Interviewer: The target is bacterial excinuclease ABC subunit C, possibly a single domain of it.

Target sequence: MYDVYILQSKTSHRYYAGSTQDLANRFDEHNRGESRSTRSGIPWVVVQVEHFETRAEAMAQEKRIKSRGIARYLAGVGKQPG

Starting antibody Fv: VH: EVQLVESGGSVVQPGRALRLSCAASGITIEYGAAYWVRQAPGKGLEWLGVIFLFTGNPYYADSVKGRFTISRDNSKNTLYLQMNSLRIEDTAVYYCAKEYLIRSGTVQYKVVWGQGTTVTVSS VL: QSVLTQPRSVSGSPGQSVTISCTGTSSNIGGYNYVSWYQQHPGKAPKFMIYDVSKRASGVPDRFSGSKSGNTASLIISGLQAEDEADYYCSSYAGDGISVFGGGTQLTVL

This is the structural model for those sequences.
């Protein structure tokens, strides 16, 4: 099981997208400052998760989200507030 | 309409326990973060703790760490504050608050507060 | 004894501007751009006014603005109106999942 996730920084409200097999651990790594790309935006919150059976599917979706623009992607899927 | 409604506040004796609820409507409690804040009579706001909702990981102010527990039940769309070993100085109005995004054509950042529930600790 | 220091009270006349300060340390206000301001009228829940130092929450008039310099954040209210009379609280992220509040400032509109 692979997760494509979107985070929002509480200090800048900018978005980050990634994929992982262990989102609980990866999220904690981001908020502990263990990832250089997200360190300046701590703390982060999870705002969306999509589940995939294969790594190839998750990586393709991550690329699609990033190429569309994460905020534009989130606005386009029209989910309930959460 | 997005709402939070706190409940469970009552009058209790020192040393007792009490569980507060914060029922959400118009939003889910699956993502983002939620907070508990209290206000003693005639005093300012005191941050008690946060729960990062996706992982369920809570963090607490030192004043309540070890006595209070923040949790949630997604099937009931409800946040909880379990308060143990209550003291007279825990007398306050207790608020929950939730950050959320509105994702309809644009993305807007919002924070909603509940109306508060009153806890009185007296002998 | 709040971690963040605010003046106990400030006052101003209608149409004037006031500034409410909120002073912390390099471990909170100075270290993060995560300062919020809340307005509270008597008997009411707090209202979210400013976030991320300077961004107005939805529906907040543009006469409310925020800034910070070093370890001090400021809420600026211009064009004071009678309805602005309330208590104002700052808050800041303080690391390790923790946030802290200021002690509050009572604004009187004379």

Designer: All the structures and binding changes here are computational predictions, not observations.

Interviewer: Numbering each chain sequentially, with H: for heavy, L: for light and no prefix for the target, what does L:Y32W do?

Designer: Predicted binding is about the same, so the starting design remains our reference, the best so far. In CDR-L1, tyrosine grazes I42, whereas tryptophan rests against T11. H:V107 gains contact with L74 while L:Y34 loses P43, perhaps an even trade.

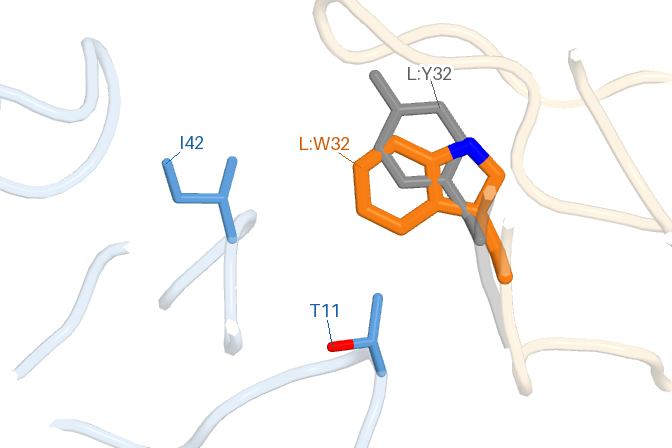
L:Y32W near T11 and I42, with the old side chain gray, the new one orange and target residues blue. The close-ups each come from a single predicted structure, whose polar contacts are dashed; the text counts only contacts that most of the models share.

Interviewer: What about H:Y31Q?

Designer: It is predicted to destabilize the complex. This CDR-H1 tyrosine lies along V46, V47 and Q48 and hydrogen-bonds to the V49 backbone. Glutamine yields no reliable pose, possibly because covering that strand takes a broad ring.

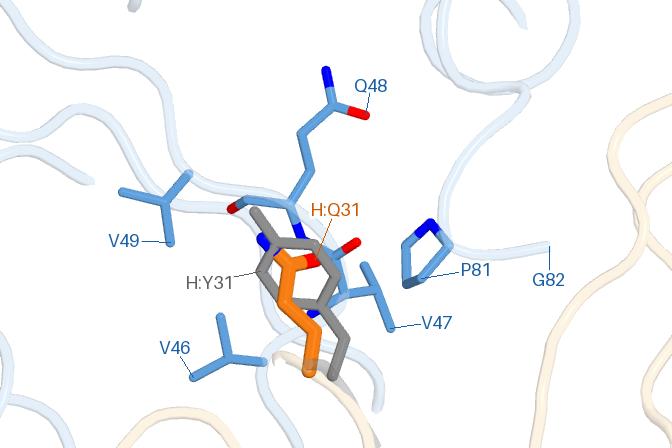
H:Y31Q beside target residues V46 through V49.

Interviewer: And H:E99D, in CDR-H3?

Designer: Predicted binding is stronger, making this the reference. Glutamate packs against K10 and forms a salt bridge with it; aspartate keeps just the bridge. The shorter acid may hold that charge pair with less flexibility to lose.

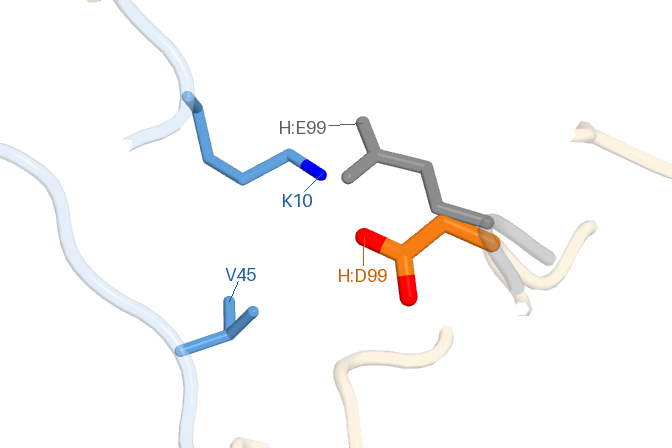
H:E99D with target K10 and V45.

Interviewer: How does H:F54Q/H:S104E/L:Y51E fare?

Designer: Predicted binding is much weaker. In the reference, H:F54 contacts L23, V46 and V49, framework residue L:Y51 meets H13, and H:S104 has no stable partner. The variant cannot be placed confidently. Losing two aromatic contacts may hurt, but no mutation is isolated.

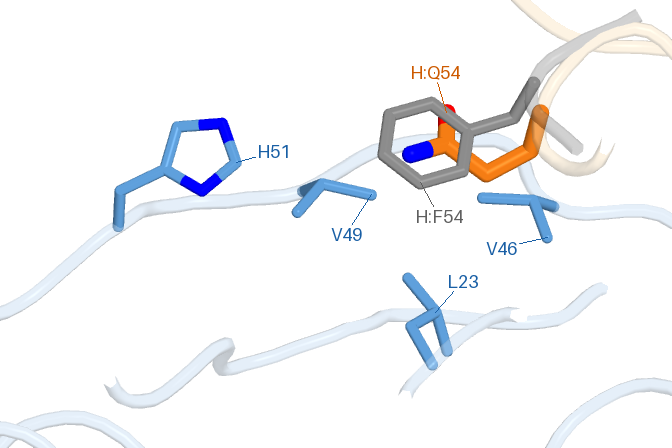
H:F54Q overlaid on the earlier pose, near L23, V46 and V49.

Interviewer: What happens with H:Y31N/H:L101R/L:D52F?

Designer: Together they are predicted to destabilize the complex greatly. They replace the ring along the target strand, a leucine against V47 and an aspartate hydrogen-bonded to H13. No dependable pose emerges, so a polar mismatch around V47 is only a guess.

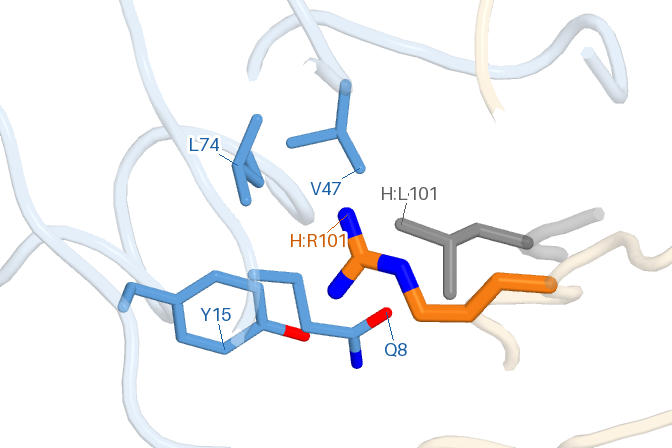
H:L101R overlaid on the earlier pose, near Q8, Y15, V47 and L74.

Interviewer: What does L:N33R do?

Designer: It is predicted to stabilize the complex greatly, and joins H:E99D in the reference. Both asparagine and arginine merely brush T11 from CDR-L1. Elsewhere, H:Y35 gains packing against K10 and H:V107 against A71 and L74, while L:D52 loses its H13 hydrogen bond. Arginine's own contacts don't explain the gain.

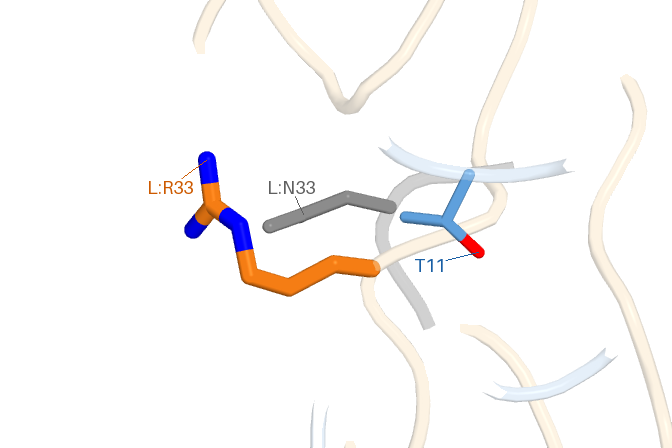
L:N33R beside target T11.

Interviewer: And H:Y35L/L:Y34T/L:D52F?

Designer: Predicted binding weakens. Both tyrosines contact K10 in the reference; the leucine finds no steady partner, and the threonine keeps only T11. L:F52 adds a backbone hydrogen bond to T11, but H:Y31 loses its bond to V49. Uncovering K10 may contribute.

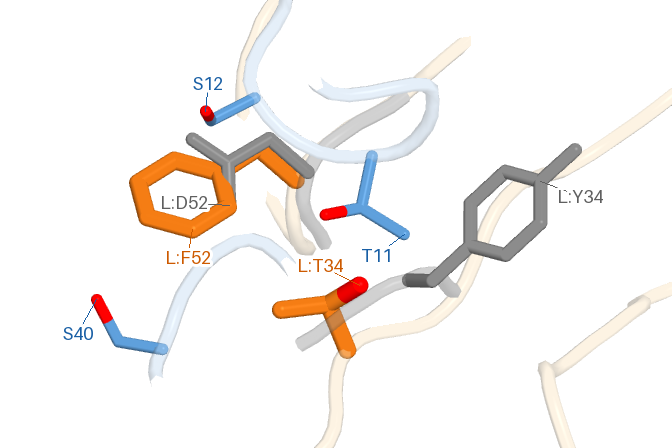
L:Y34T/L:D52F near T11, S12 and S40, with the old binder overlaid on the new pose.

Interviewer: What comes of H:F52L/H:T55N/L:Y34S?

Designer: This design is predicted to stabilize the complex and becomes the reference. In CDR-H2, H:L52 keeps F27 but releases V45, while H:N55 keeps F27 and adds a hydrogen bond to D28. L:S34 exchanges packing against K10, T11 and P43 for a backbone bond to T11 and contacts with S12 and H13. L:D52 also regains its H13 bond. These gains may outweigh the hydrogen bonds lost by H:Y31 and H:Y35, though no single mutation can be credited.

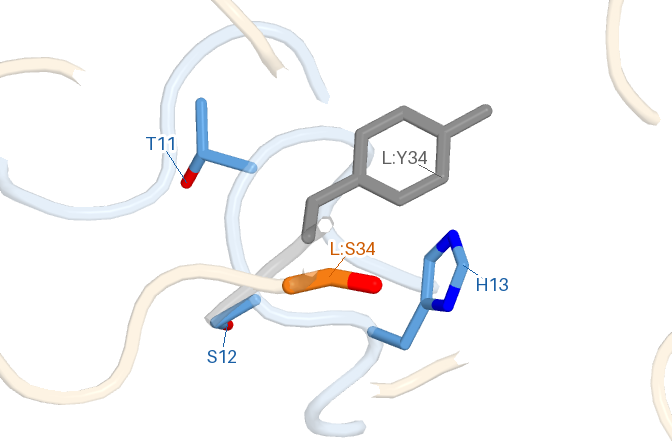
L:Y34S near T11, S12 and H13, with the old binder overlaid on the new pose.

Interviewer: How about H:N55H/H:Y109M/L:R33G?

Designer: Binding is predicted to be far weaker. Histidine preserves the F27 and D28 interactions and adds A24. Methionine keeps H13 but lacks the tyrosine's hydrogen bond to K10, and glycine, like arginine, only skims T11. Losing that bond or the previously helpful arginine could be responsible.

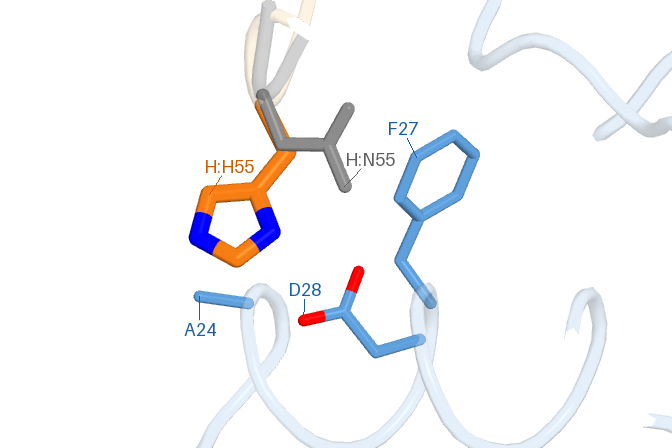
H:N55H with target A24, F27 and D28.

Interviewer: And H:F54M alone?

Designer: Predicted binding is weaker. Methionine touches L23, F27 and V46 just as phenylalanine does, so the partners don't explain it. A rigid, flat ring probably fills this hydrophobic patch between helix and strand better than a flexible chain.

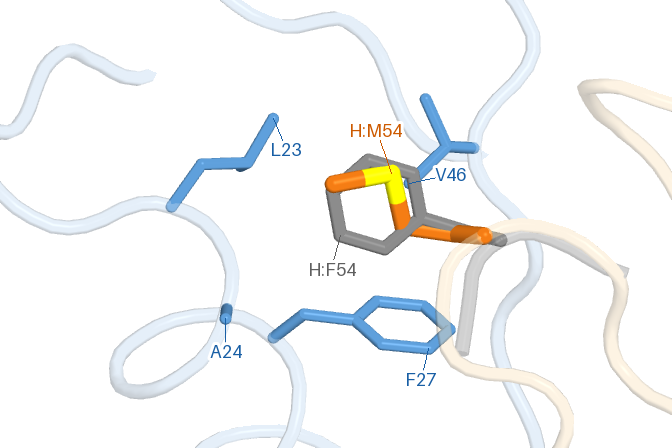
H:F54M among target L23, A24, F27 and V46.

Interviewer: What about H:G32M/L:D52A/L:Y93R?

Designer: A large destabilization is predicted, with no trustworthy pose. In the reference, H:G32 bonds backbone to backbone with V46, L:D52 hydrogen-bonds to H13, and L:Y93 covers T11 and P43. Any of these interactions could be disrupted.

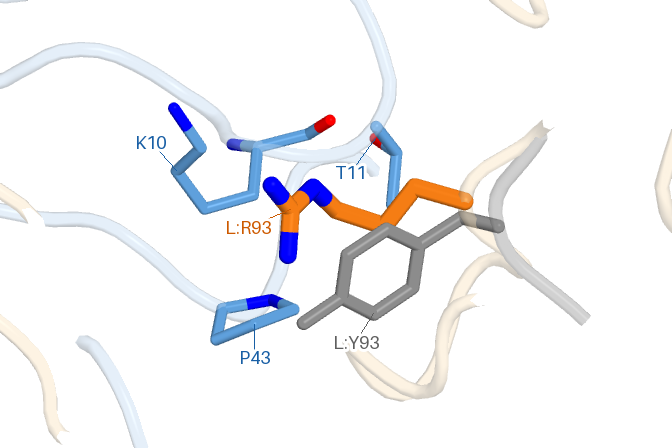
L:Y93R overlaid on the earlier pose, near K10, T11 and P43.

Interviewer: How does H:L52F/H:N55V/L:G97S compare?

Designer: Predicted binding is much weaker. Phenylalanine adds P43 and V45 contacts, while serine, like glycine, hardly reaches P43. Valine meets A24 and F27, but its side chain cannot hydrogen-bond to D28. H:F54 also loses F27, and L:D52 its H13 bond. Extra packing apparently fails to compensate.

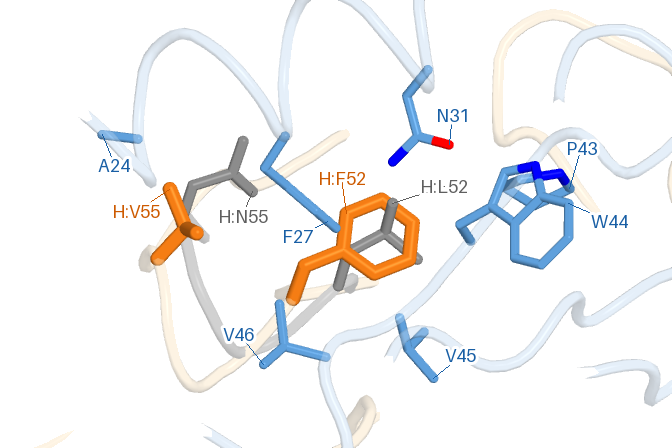
H:L52F/H:N55V near target A24, F27, P43 and V45.

Interviewer: And H:I27R/H:F54M/H:N57K?

Designer: The combination is predicted to destabilize the complex. H:K57 turns a marginal D28 contact into a salt bridge, but H:R27 loses isoleucine's contact with G82. H:M54 keeps the same partners, yet is unfavorable alone and may account for the result.

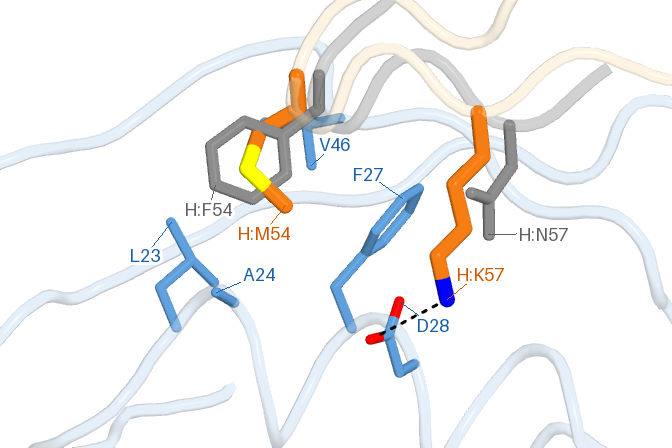
H:F54M/H:N57K near target L23, F27, D28 and V46.

Interviewer: What does H:G105K change?

Designer: Predicted binding is essentially unchanged, and the reference stays. Either residue only grazes A75, so this CDR-H3 position seems to have room for a long side chain but little to offer it.

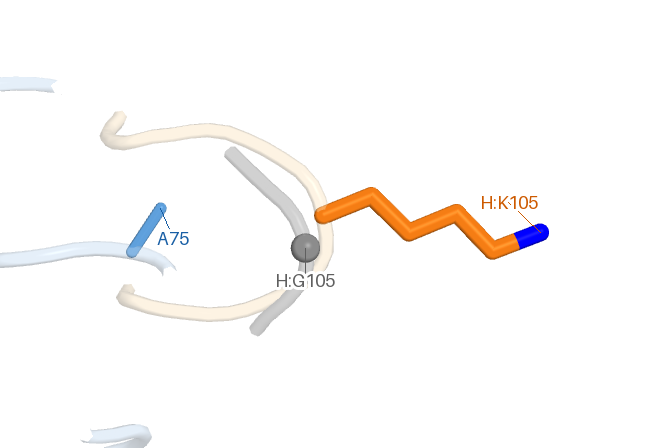
H:G105K beside target A75.

Interviewer: What happens with H:L52I/H:F54L/L:S34D?

Designer: They are predicted to destabilize the complex substantially. Isoleucine adds V45, and leucine retains phenylalanine's partners. Aspartate keeps the T11 backbone bond and hydrogen-bonds to H13, while the S12 contact and L:D52's bond to H13 disappear. The missing ring or two acids competing for H13 might explain it.

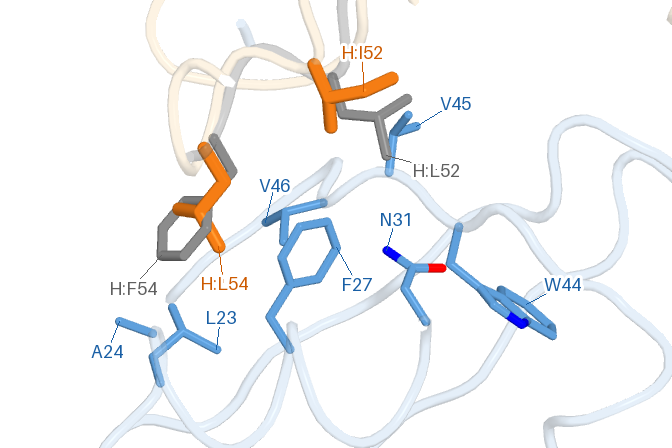
H:F54L/H:L52I near target L23, F27, V45 and V46.

Interviewer: And H:Y31R?

Designer: Predicted binding is far weaker. Tyrosine now lies against V46, V47 and V49, whereas arginine gives no reliable placement. As with glutamine, a flexible polar side chain seems a poor substitute for a ring against these valines.

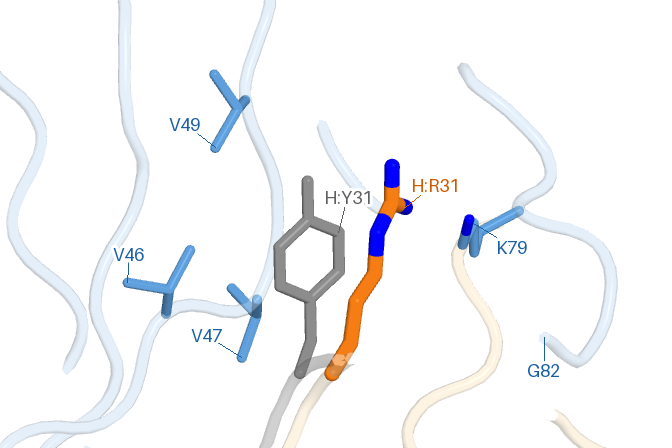
H:Y31R overlaid on the earlier pose, near V46, V47 and V49.

Interviewer: How about H:R103K?

Designer: Predicted stability holds level, so the reference keeps arginine. Both hydrogen-bond to Q48 and lean against L74. Lysine drops G78 and bonds to the backbone of V47 instead of L74, suggesting that either long, positive side chain serves.

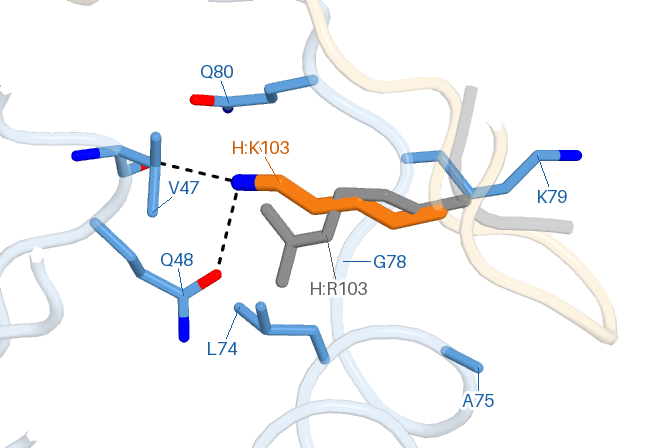
H:R103K near target V47, Q48, L74 and G78.

Interviewer: What does H:G32S do?

Designer: It is predicted to destabilize the complex severely. Glycine's backbone hydrogen-bonds to that of V46, and serine leaves no convincing pose. Even a small side chain may crowd this close approach or alter the shape of CDR-H1.

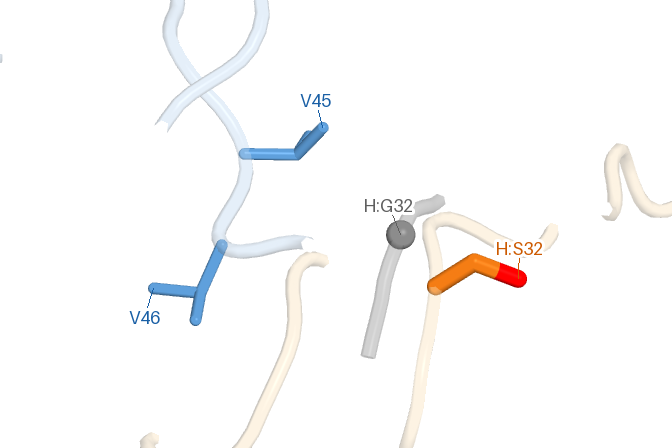
H:G32S overlaid on the earlier pose, near V45 and V46.

Interviewer: Which design is best overall?

Designer: The one carrying H:F52L/H:T55N/H:E99D/L:N33R/L:Y34S. Its predicted binding is much stronger than the starting design's, and its interface is confidently modelled.

Final sequence: VH: EVQLVESGGSVVQPGRALRLSCAASGITIEYGAAYWVRQAPGKGLEWLGVILLFNGNPYYADSVKGRFTISRDNSKNTLYLQMNSLRIEDTAVYYCAKDYLIRSGTVQYKVVWGQGTTVTVSS VL: QSVLTQPRSVSGSPGQSVTISCTGTSSNIGGYRSVSWYQQHPGKAPKFMIYDVSKRASGVPDRFSGSKSGNTASLIISGLQAEDEADYYCSSYAGDGISVFGGGTQLTVL

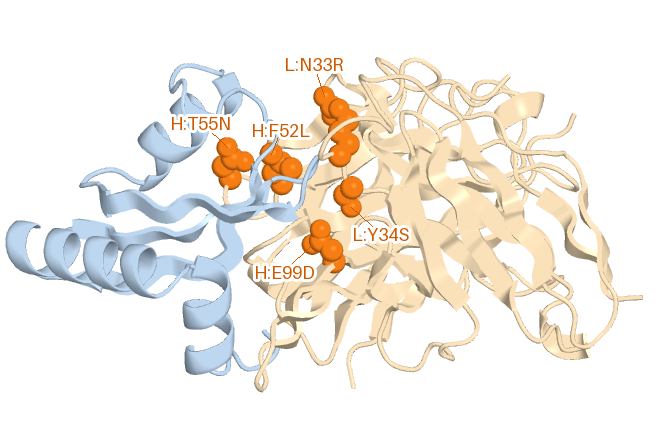
The final complex, with the target pale blue, the binder pale orange and mutated side chains as orange spheres.

Interviewer: So what does this target want from a binder?

Designer: The predictions favor tyrosine at H:31 and glycine at H:32 against the strand from V46 to V49, with phenylalanine at H:54 over L23, F27 and V46. They prefer aspartate at H:99 for K10, and accept arginine or lysine at H:103 for Q48 and L74. Arginine at L:33 is strongly favored, though its contacts don't show why.

H:L52, H:N55 and L:S34 are supported as a group, offering a hydrophobic contact to F27, a hydrogen bond to D28 and a small residue beside the T11 backbone. H:Y109 and L:D52 add hydrogen bonds to K10 and H13, though neither is varied alone.

The predictions argue against replacing the rings at H:31 and H:54 or adding a side chain at H:32. Keeping the same contact partners, or adding new ones, does not ensure that predicted binding holds.